# Recognition of a Nonomuraea cupredoxin domain by an antibody Fv

A glutamate sits in a loop between two strands of the target, a cupredoxin domain-containing protein from unclassified Nonomuraea. It offers an antibody Fv both a negative charge and a backbone to hydrogen-bond with.

Target: MINVTVNEFSFVIAKRDLAAGTYTFMIDNVGSAPHAMALEGPAVGTQQSDVVDGGKQTEWTVTLQAGTYEVWCPVGNHRAQGMETTLTVK

Starting Fv: VH: EVQLVESGGGLVQPGGSLRLSCAASGFTISSYNIHWVRQAPGKGLEWVARIVPGDDLTNYADSVKGRFTISADTSKNTAYLQMNSLRAEDTAVYYCARFLTTRSSGGLGYWGQGTLVTVSS VL: DIQMTQSPSSLSASVGDRVTITCRASQDIYWALAWYQQKPGKAPKLLIYSADRLQSGVPSRFSGSGSGTDFTLTISSLQPEDFATYYCQQKLRESYTFGQGTKVEIK

Predicted structure:
């Protein structure tokens, strides 16, 4: 299980480097706006979590192969506001 | 060039009100986190409030909730801090600052020069 | 709120010394930490973001390390212009709490 803290407009993923495998992301929205976690990698098309309202949490289980993943919030214009990061899987 | 210029500080009696301004240039404030941070004389930094203009998304430190209101006028590219029910402990230099817009968590990368607020009888 | 505790509160060191300043969070903030330098009469200046990333224009003698609850700012070879107060700040939670500061004095 990996904690992901989101707000306006950041992702803090507890670990920035992972081994390949299956992970449950615990997404904690500590902000006021709705947010979601989307990711895309070389071997995997775009996947995303449910939308998480402000003050709420959700779990999201994903299997990750080796590669570099783009991670962002797909809600509204949040990505353009800087709500994105990368995740390295080895 | 990104600049932030605070104004509106001064001497005010306890219980009084004051409005601070943060005039921005070199960027459009509508898309950025704008923060107020204060520093009492001889003391450390204390976060006060932030706004994302356009969405009216605001957050406040517990010490100022219900007394301070952060706002913005995007047509003037200016943020404001309305301070009501002022107390002696609100005496400080007030800075406005802009969060870095990076792909990951950044810090407050741009700061104004500060404006002094003194709350005294 | 997340409390941020810095130590020491002040220190004196000679030019060329290696200086370390620590910051402890009351709960896990992962890597969501920034370090600032403030000289008397001036606004703070961002040095380090994301625990260990050097801000553009900051000399390479500054470095950050740590994750979770324990963080360190290191100045590898102290220079006269490094006389200042240093602050950490957590950015995980919306209270954006600062540490109390560490004053560095040059002998």

Every structure here is computed, and every reported effect reflects a model's rating of the interface, not a measurement. Binder residues carry H: or L: for the heavy or light chain, target residues have no prefix, and numbering runs sequentially along each chain.

The glutamate is E8. At the start it forms a salt bridge with H:R50, while H:N33 bonds to its backbone. On the neighbouring strand, V12 lies against L:Y30, L:W31, L:A32 and L:L92. This design is the first lead.

## The heavy-chain loops at R16 and H78

Grafting H:S104D onto the starting design improves its predicted grip on the target. The serine in CDR-H3 only grazes E84 and T85. Aspartate forms a salt bridge with R16, a hydrogen bond to T85 and a backbone-to-backbone bond with E84. L:D52 gives up its own bridge to R16, so the benefit may lie in tying CDR-H3 to the target. This candidate becomes the current lead.

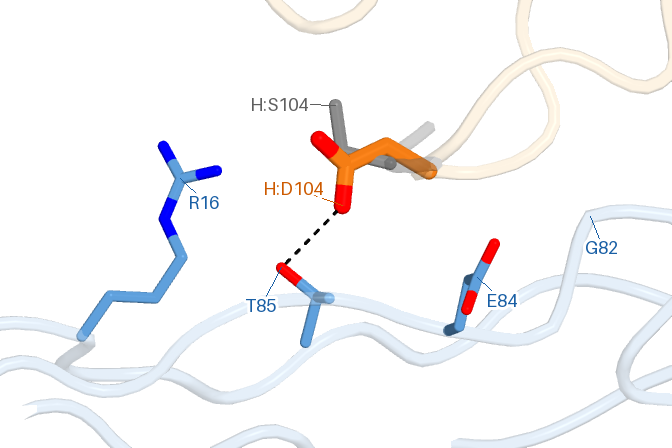
H:S104D beside R16, E84 and T85, with the old side chain gray, the new one orange and target residues blue. Only one of the repeated predictions is pictured each time, with dashes for its possible hydrogen bonds; the description keeps to bonds found in a majority of the models.

With H:D55E, the modelled complex seems more tightly bound. The aspartate in CDR-H2 scarcely reaches F9 and H78, whereas glutamate rests against H78 and hydrogen-bonds to it. An extra methylene probably brings the same charge within range. The mutation is kept, although L:Y30 loses its bond to N3.

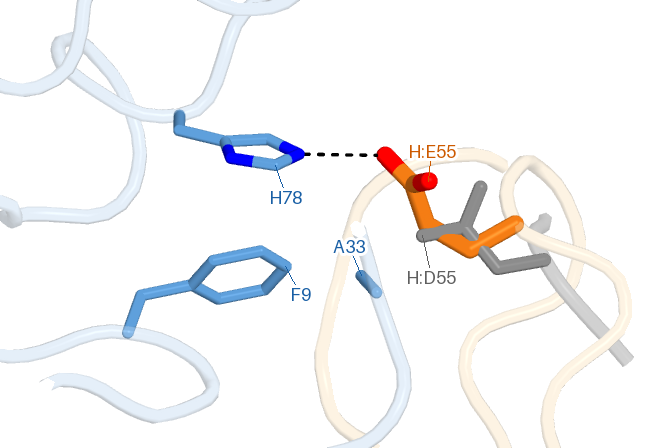
H:D55E with F9, A33 and H78.

For predicted binding, H:D104N is harmful. Asparagine preserves the hydrogen bonds to E84 and T85 but cannot form the salt bridge with R16. Since the two side chains are nearly the same shape, the negative charge is the likely difference. Aspartate stays.

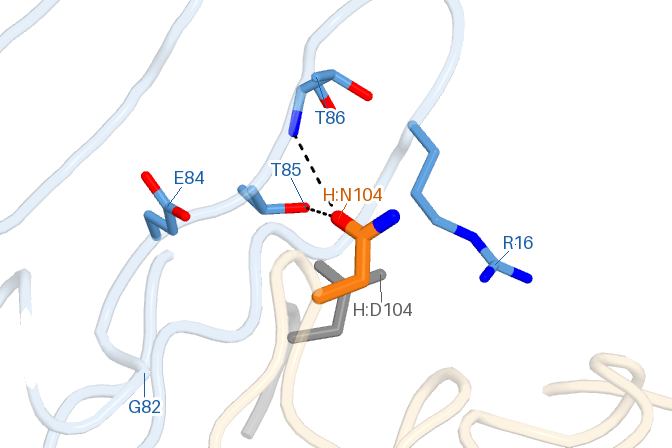
H:D104N with R16, G82, E84 and T85.

## Around the E8 loop

The candidate combining H:S105A, L:S50G and L:K91R is predicted to bind more strongly than the current lead. In CDR-H3, alanine gives up the serine's bonds to the backbones of F9 and G82 and only brushes S10. In CDR-L3, arginine retains the main-chain bond to N7 and adds a hydrogen bond to the E8 backbone. L:50 has no stable contact either way. The new bond may offset the losses, but no single mutation can be credited. All three are carried forward.

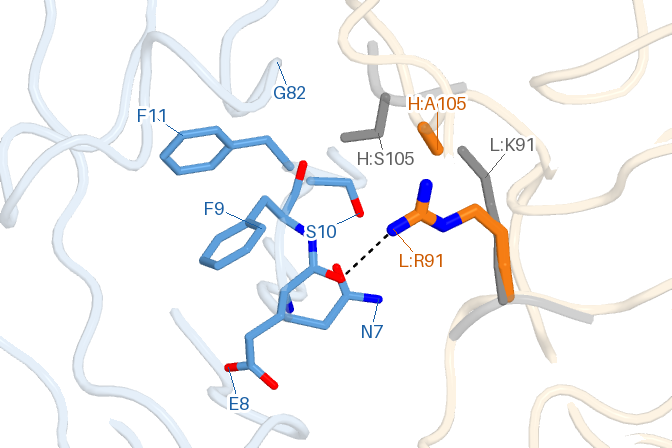
H:S105A and L:K91R among N7, E8, F9, S10 and G82.

The model says that H:R50N, H:L57F and L:L92Q together greatly weaken the interface. Asparagine at H:50 abandons the salt bridge with E8. Phenylalanine at H:57 still meets E8 and S32, but not A33. Glutamine at L:92 hydrogen-bonds to T5 but loses the leucine's contact with V12 and its backbone bond to N7. Any of these losses could matter, and the set is discarded.

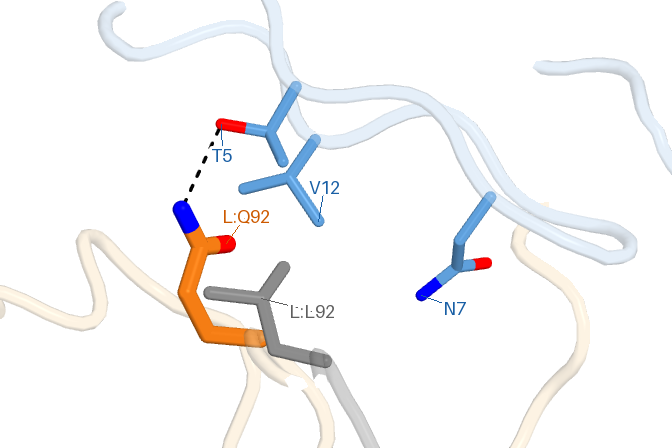
L:L92Q with T5, N7 and V12.

Adding H:T28S, H:L57I and H:F99L to the current lead tightens its predicted hold. Isoleucine covers E8, S32 and A33 as leucine does. H:28 makes no lasting contact before or after, and H:99 loses only a faint touch on E8. The Fv settles differently, however, and H:R50 gains hydrogen bonds to N7 and the E8 backbone while contacts with N77 and Q81 lapse. The benefit may come from this reseating, and all three mutations are retained.

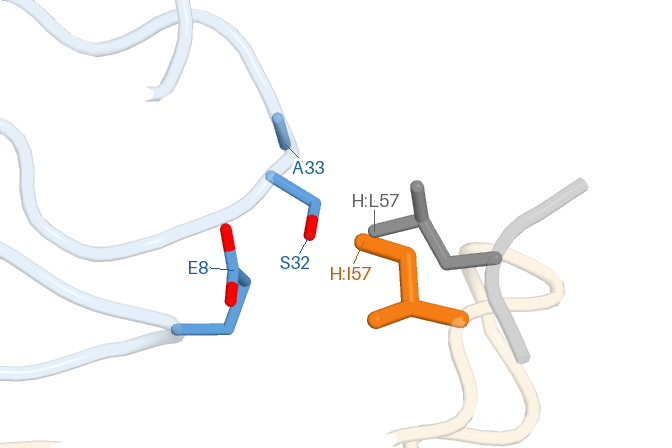
H:L57I against E8, S32 and A33.

With H:G54S and H:L108F, the computed complex appears more firmly bound. Serine in CDR-H2 skims F9 as well as the Q81 that glycine already brushes, and H:108 in CDR-H3 stays clear of the target. Elsewhere, H:E55 comes to rest on A33 and L:W31 on I13. The mutated residues' own contacts do not explain the gain. This candidate takes over as the current lead.

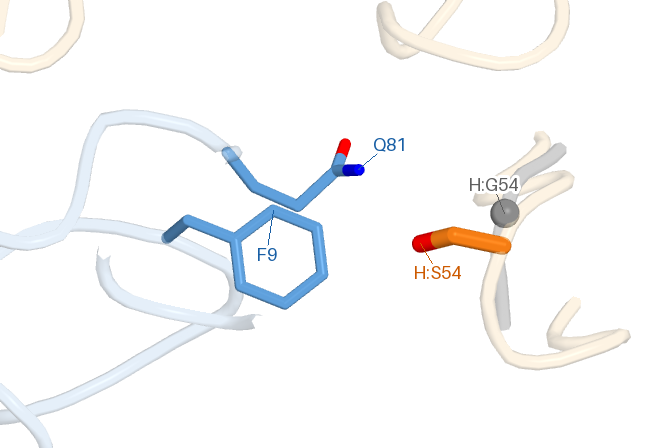
H:G54S near F9 and Q81.

## The light chain at R16 and T5

For modelled binding, the pair L:D52T and L:L92F is very harmful. L:D52 in CDR-L2, which in the current lead again bridges to R16, becomes a threonine with no steady partner. Phenylalanine meets T5 and V12 as leucine does, while H:R103 loses its salt bridge with E84. The missing charge and the bulkier ring are both plausible causes. Neither mutation is kept.

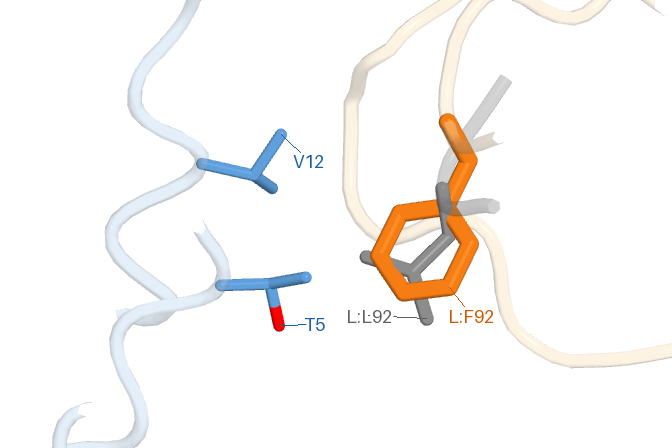
L:L92F with T5 and V12.

## CDR-H2 and the surface around A33

The H:I57T candidate has weaker predicted binding than the current lead. Isoleucine spans E8, S32 and A33, but threonine touches only S32, and the bond from H:R50 to N7 disappears. Both side chains are beta-branched, so the smaller, more polar one probably covers too little of this patch. Isoleucine remains.

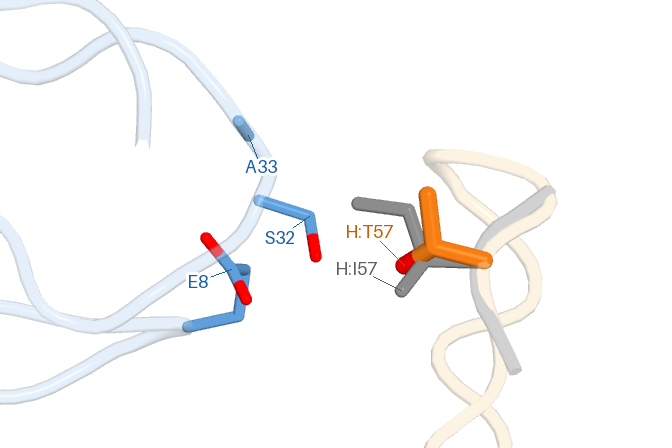
H:I57T with E8, S32 and A33.

According to the model, H:E55R weakens the interface. Arginine still hydrogen-bonds to H78, but it loses the glutamate's close fit against F9 and A33, and H:T102 also leaves F9. Reaching the histidine is evidently not enough; glutamate seems to offer a suitable combination of length and charge, and it is retained.

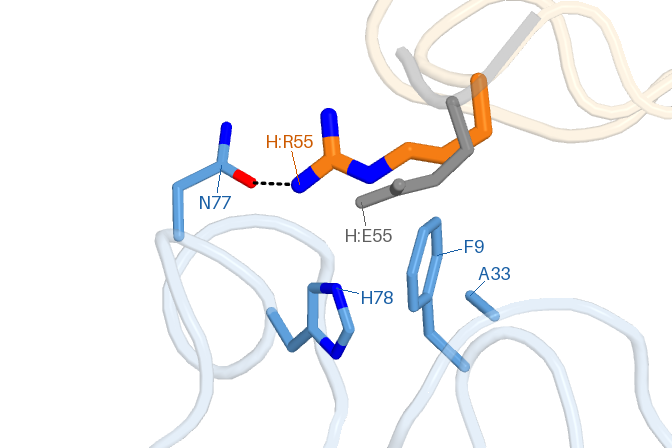
H:E55R with F9, A33, N77 and H78.

## The strand carrying V12

Grafting L:L92Q alone onto the current lead sharply loosens its predicted grip. Glutamine again gains a hydrogen bond to T5 and lets go of V12, while H:R50 and L:Y96 both lose their bonds to N7. A polar bond appears to be a poor exchange for nonpolar cover over the valine. This mutation could therefore account for much of the earlier triple mutant's decline. Leucine stays.

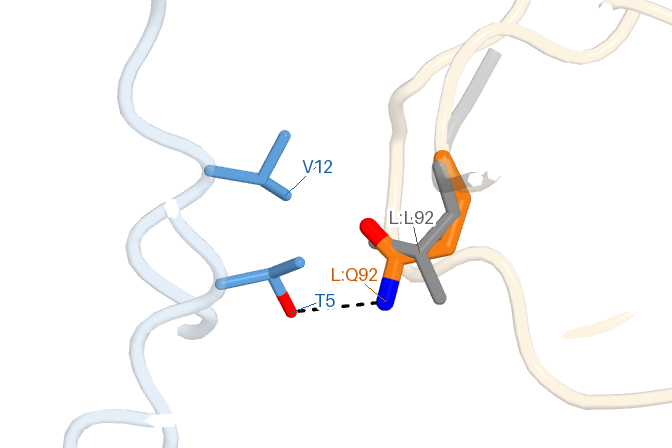
L:L92Q with T5 and V12.

With L:A32L, the predicted complex seems far more loosely bound. Either side chain in CDR-L1 touches V12, but with leucine the Fv moves on the target. H:N33 and H:R50 lose their bonds to the E8 backbone, and H:R50 also releases N7. The space beside V12 probably holds little more than a methyl group, so alanine is kept.

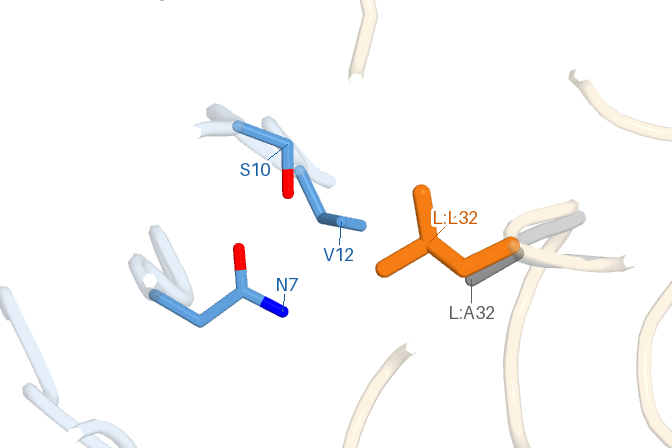
L:A32L near N7, S10 and V12, with the old binder laid onto the new pose.

For computed binding, the combination of L:G50A, L:L92M and L:R93S is strongly detrimental. The glycine backbone bonds to R16 in the current lead, whereas alanine makes only glancing contact. Methionine preserves the contacts with T5 and V12. Serine forfeits both the arginine's salt bridge with D28 and its contact with V30. That is the most visible loss, though its share cannot be separated. The current lead stands.

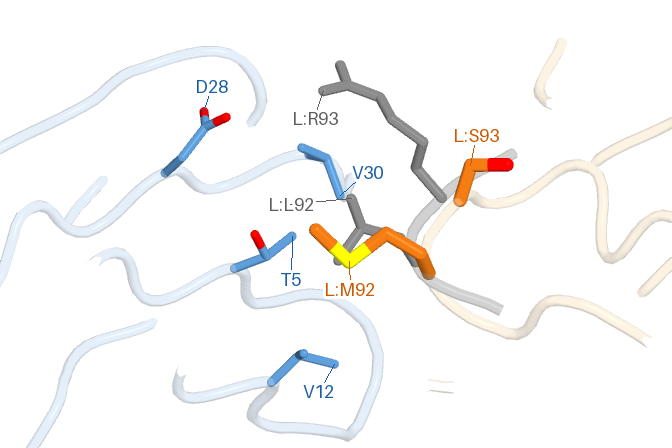
L:L92M and L:R93S with T5, V12, D28 and V30.

## CDR-H3 and its light-chain neighbours

The candidate carrying H:R103F, L:W31D and L:A32D is expected to bind much more weakly than the current lead. The model cannot place it reliably, so its new contacts are unknown. The mutations remove an arginine paired with E84, a tryptophan that lies across V12, I13 and R16 and bonds to the I13 backbone, and an alanine fitted against V12. Carboxylates beside a valine are probably costly, but the causes are entangled. All three are dropped.

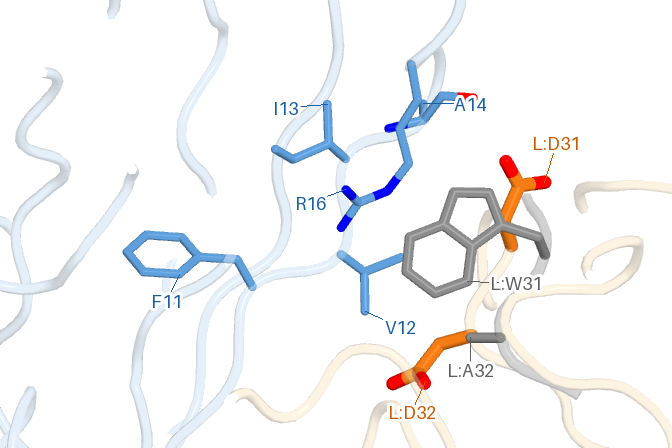
L:W31D and L:A32D with V12, I13, A14 and R16.

The model indicates that H:D104K with L:Y96F substantially weakens the interface. The aspartate by now only grazes R16, and lysine merely brushes S10. Phenylalanine in CDR-L3 lacks the tyrosine hydroxyl and loses the hydrogen bond to N7, while H:T102 parts from F9 and G82. A positive charge near R16 and the missing hydroxyl may both contribute. Neither is adopted.

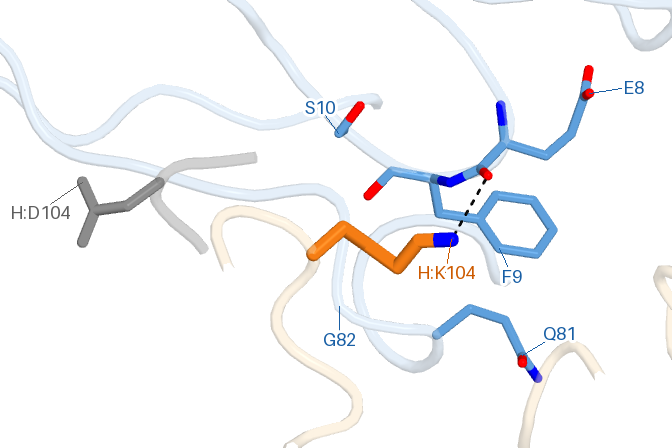
H:D104K near F9, S10 and G82, with the old binder laid onto the new pose.

## Q81 and T5

Introducing H:S54K and L:L92Y greatly loosens the current lead's predicted hold. Lysine lies against N77, in place of the serine's light touch on F9 and Q81. Tyrosine keeps T5 and V12 and adds hydrogen bonds to T5 and, through its backbone, N7. Yet H:R50 loses N7, H:E55 leaves F9 and L:Y30 no longer rests on N3. The larger side chains may disturb the fit around them, and the pair is set aside.

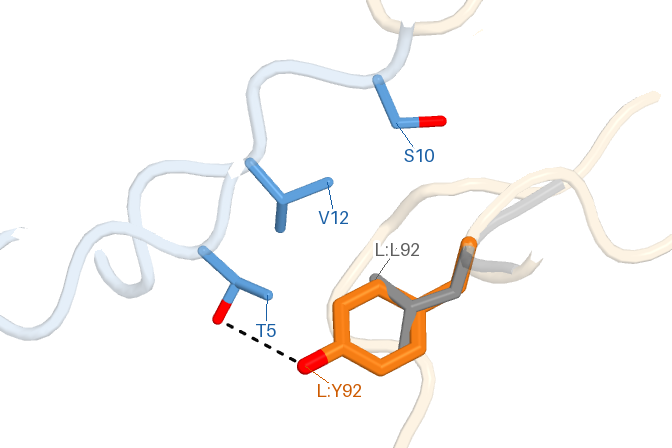
L:L92Y with T5, S10 and V12, the old binder laid onto the new pose.

## What the target wants from a binder

The best design overall is the candidate that introduces H:G54S and H:L108F. It also carries H:T28S, H:D55E, H:L57I, H:F99L, H:S104D, H:S105A, L:S50G and L:K91R. Its interface is modelled with confidence, and its predicted binding is far stronger than that of the starting Fv.

Final Fv: VH: EVQLVESGGGLVQPGGSLRLSCAASGFSISSYNIHWVRQAPGKGLEWVARIVPSEDITNYADSVKGRFTISADTSKNTAYLQMNSLRAEDTAVYYCARLLTTRDAGGFGYWGQGTLVTVSS VL: DIQMTQSPSSLSASVGDRVTITCRASQDIYWALAWYQQKPGKAPKLLIYGADRLQSGVPSRFSGSGSGTDFTLTISSLQPEDFATYYCQQRLRESYTFGQGTKVEIK

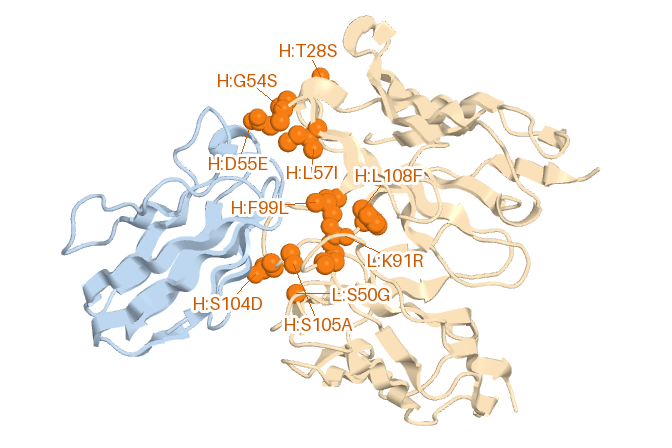
The final complex, with the target pale blue, the binder pale orange and side chains that differ from the start as orange spheres.

The predictions favor a polar network around N7 and E8, supplied by H:R50, H:N33 and L:Y96. Beside it they favor glutamate at H:55, reaching H78 while lying against F9 and A33, and a branched aliphatic residue at H:57. Over V12 they favor closely fitted nonpolar cover: a small alanine at L:32 and leucine at L:92, alongside the aromatic L:Y30 and L:W31.

Aspartate is preferred at H:104, although its contact with R16 is faint in the final model. The best design also pairs L:D52 with R16, L:R93 with D28 and H:R103 with E84, but these residues are only ever mutated in combination, so their individual worth is uncertain.

The predictions argue against extra bulk at L:32, a smaller polar residue at H:57, arginine at H:55 and removing the negative charge at H:104. They also disfavor trading the cover over V12 for a hydrogen bond, and every candidate that replaces L:L92, alone or with other mutations, is predicted to bind far more weakly.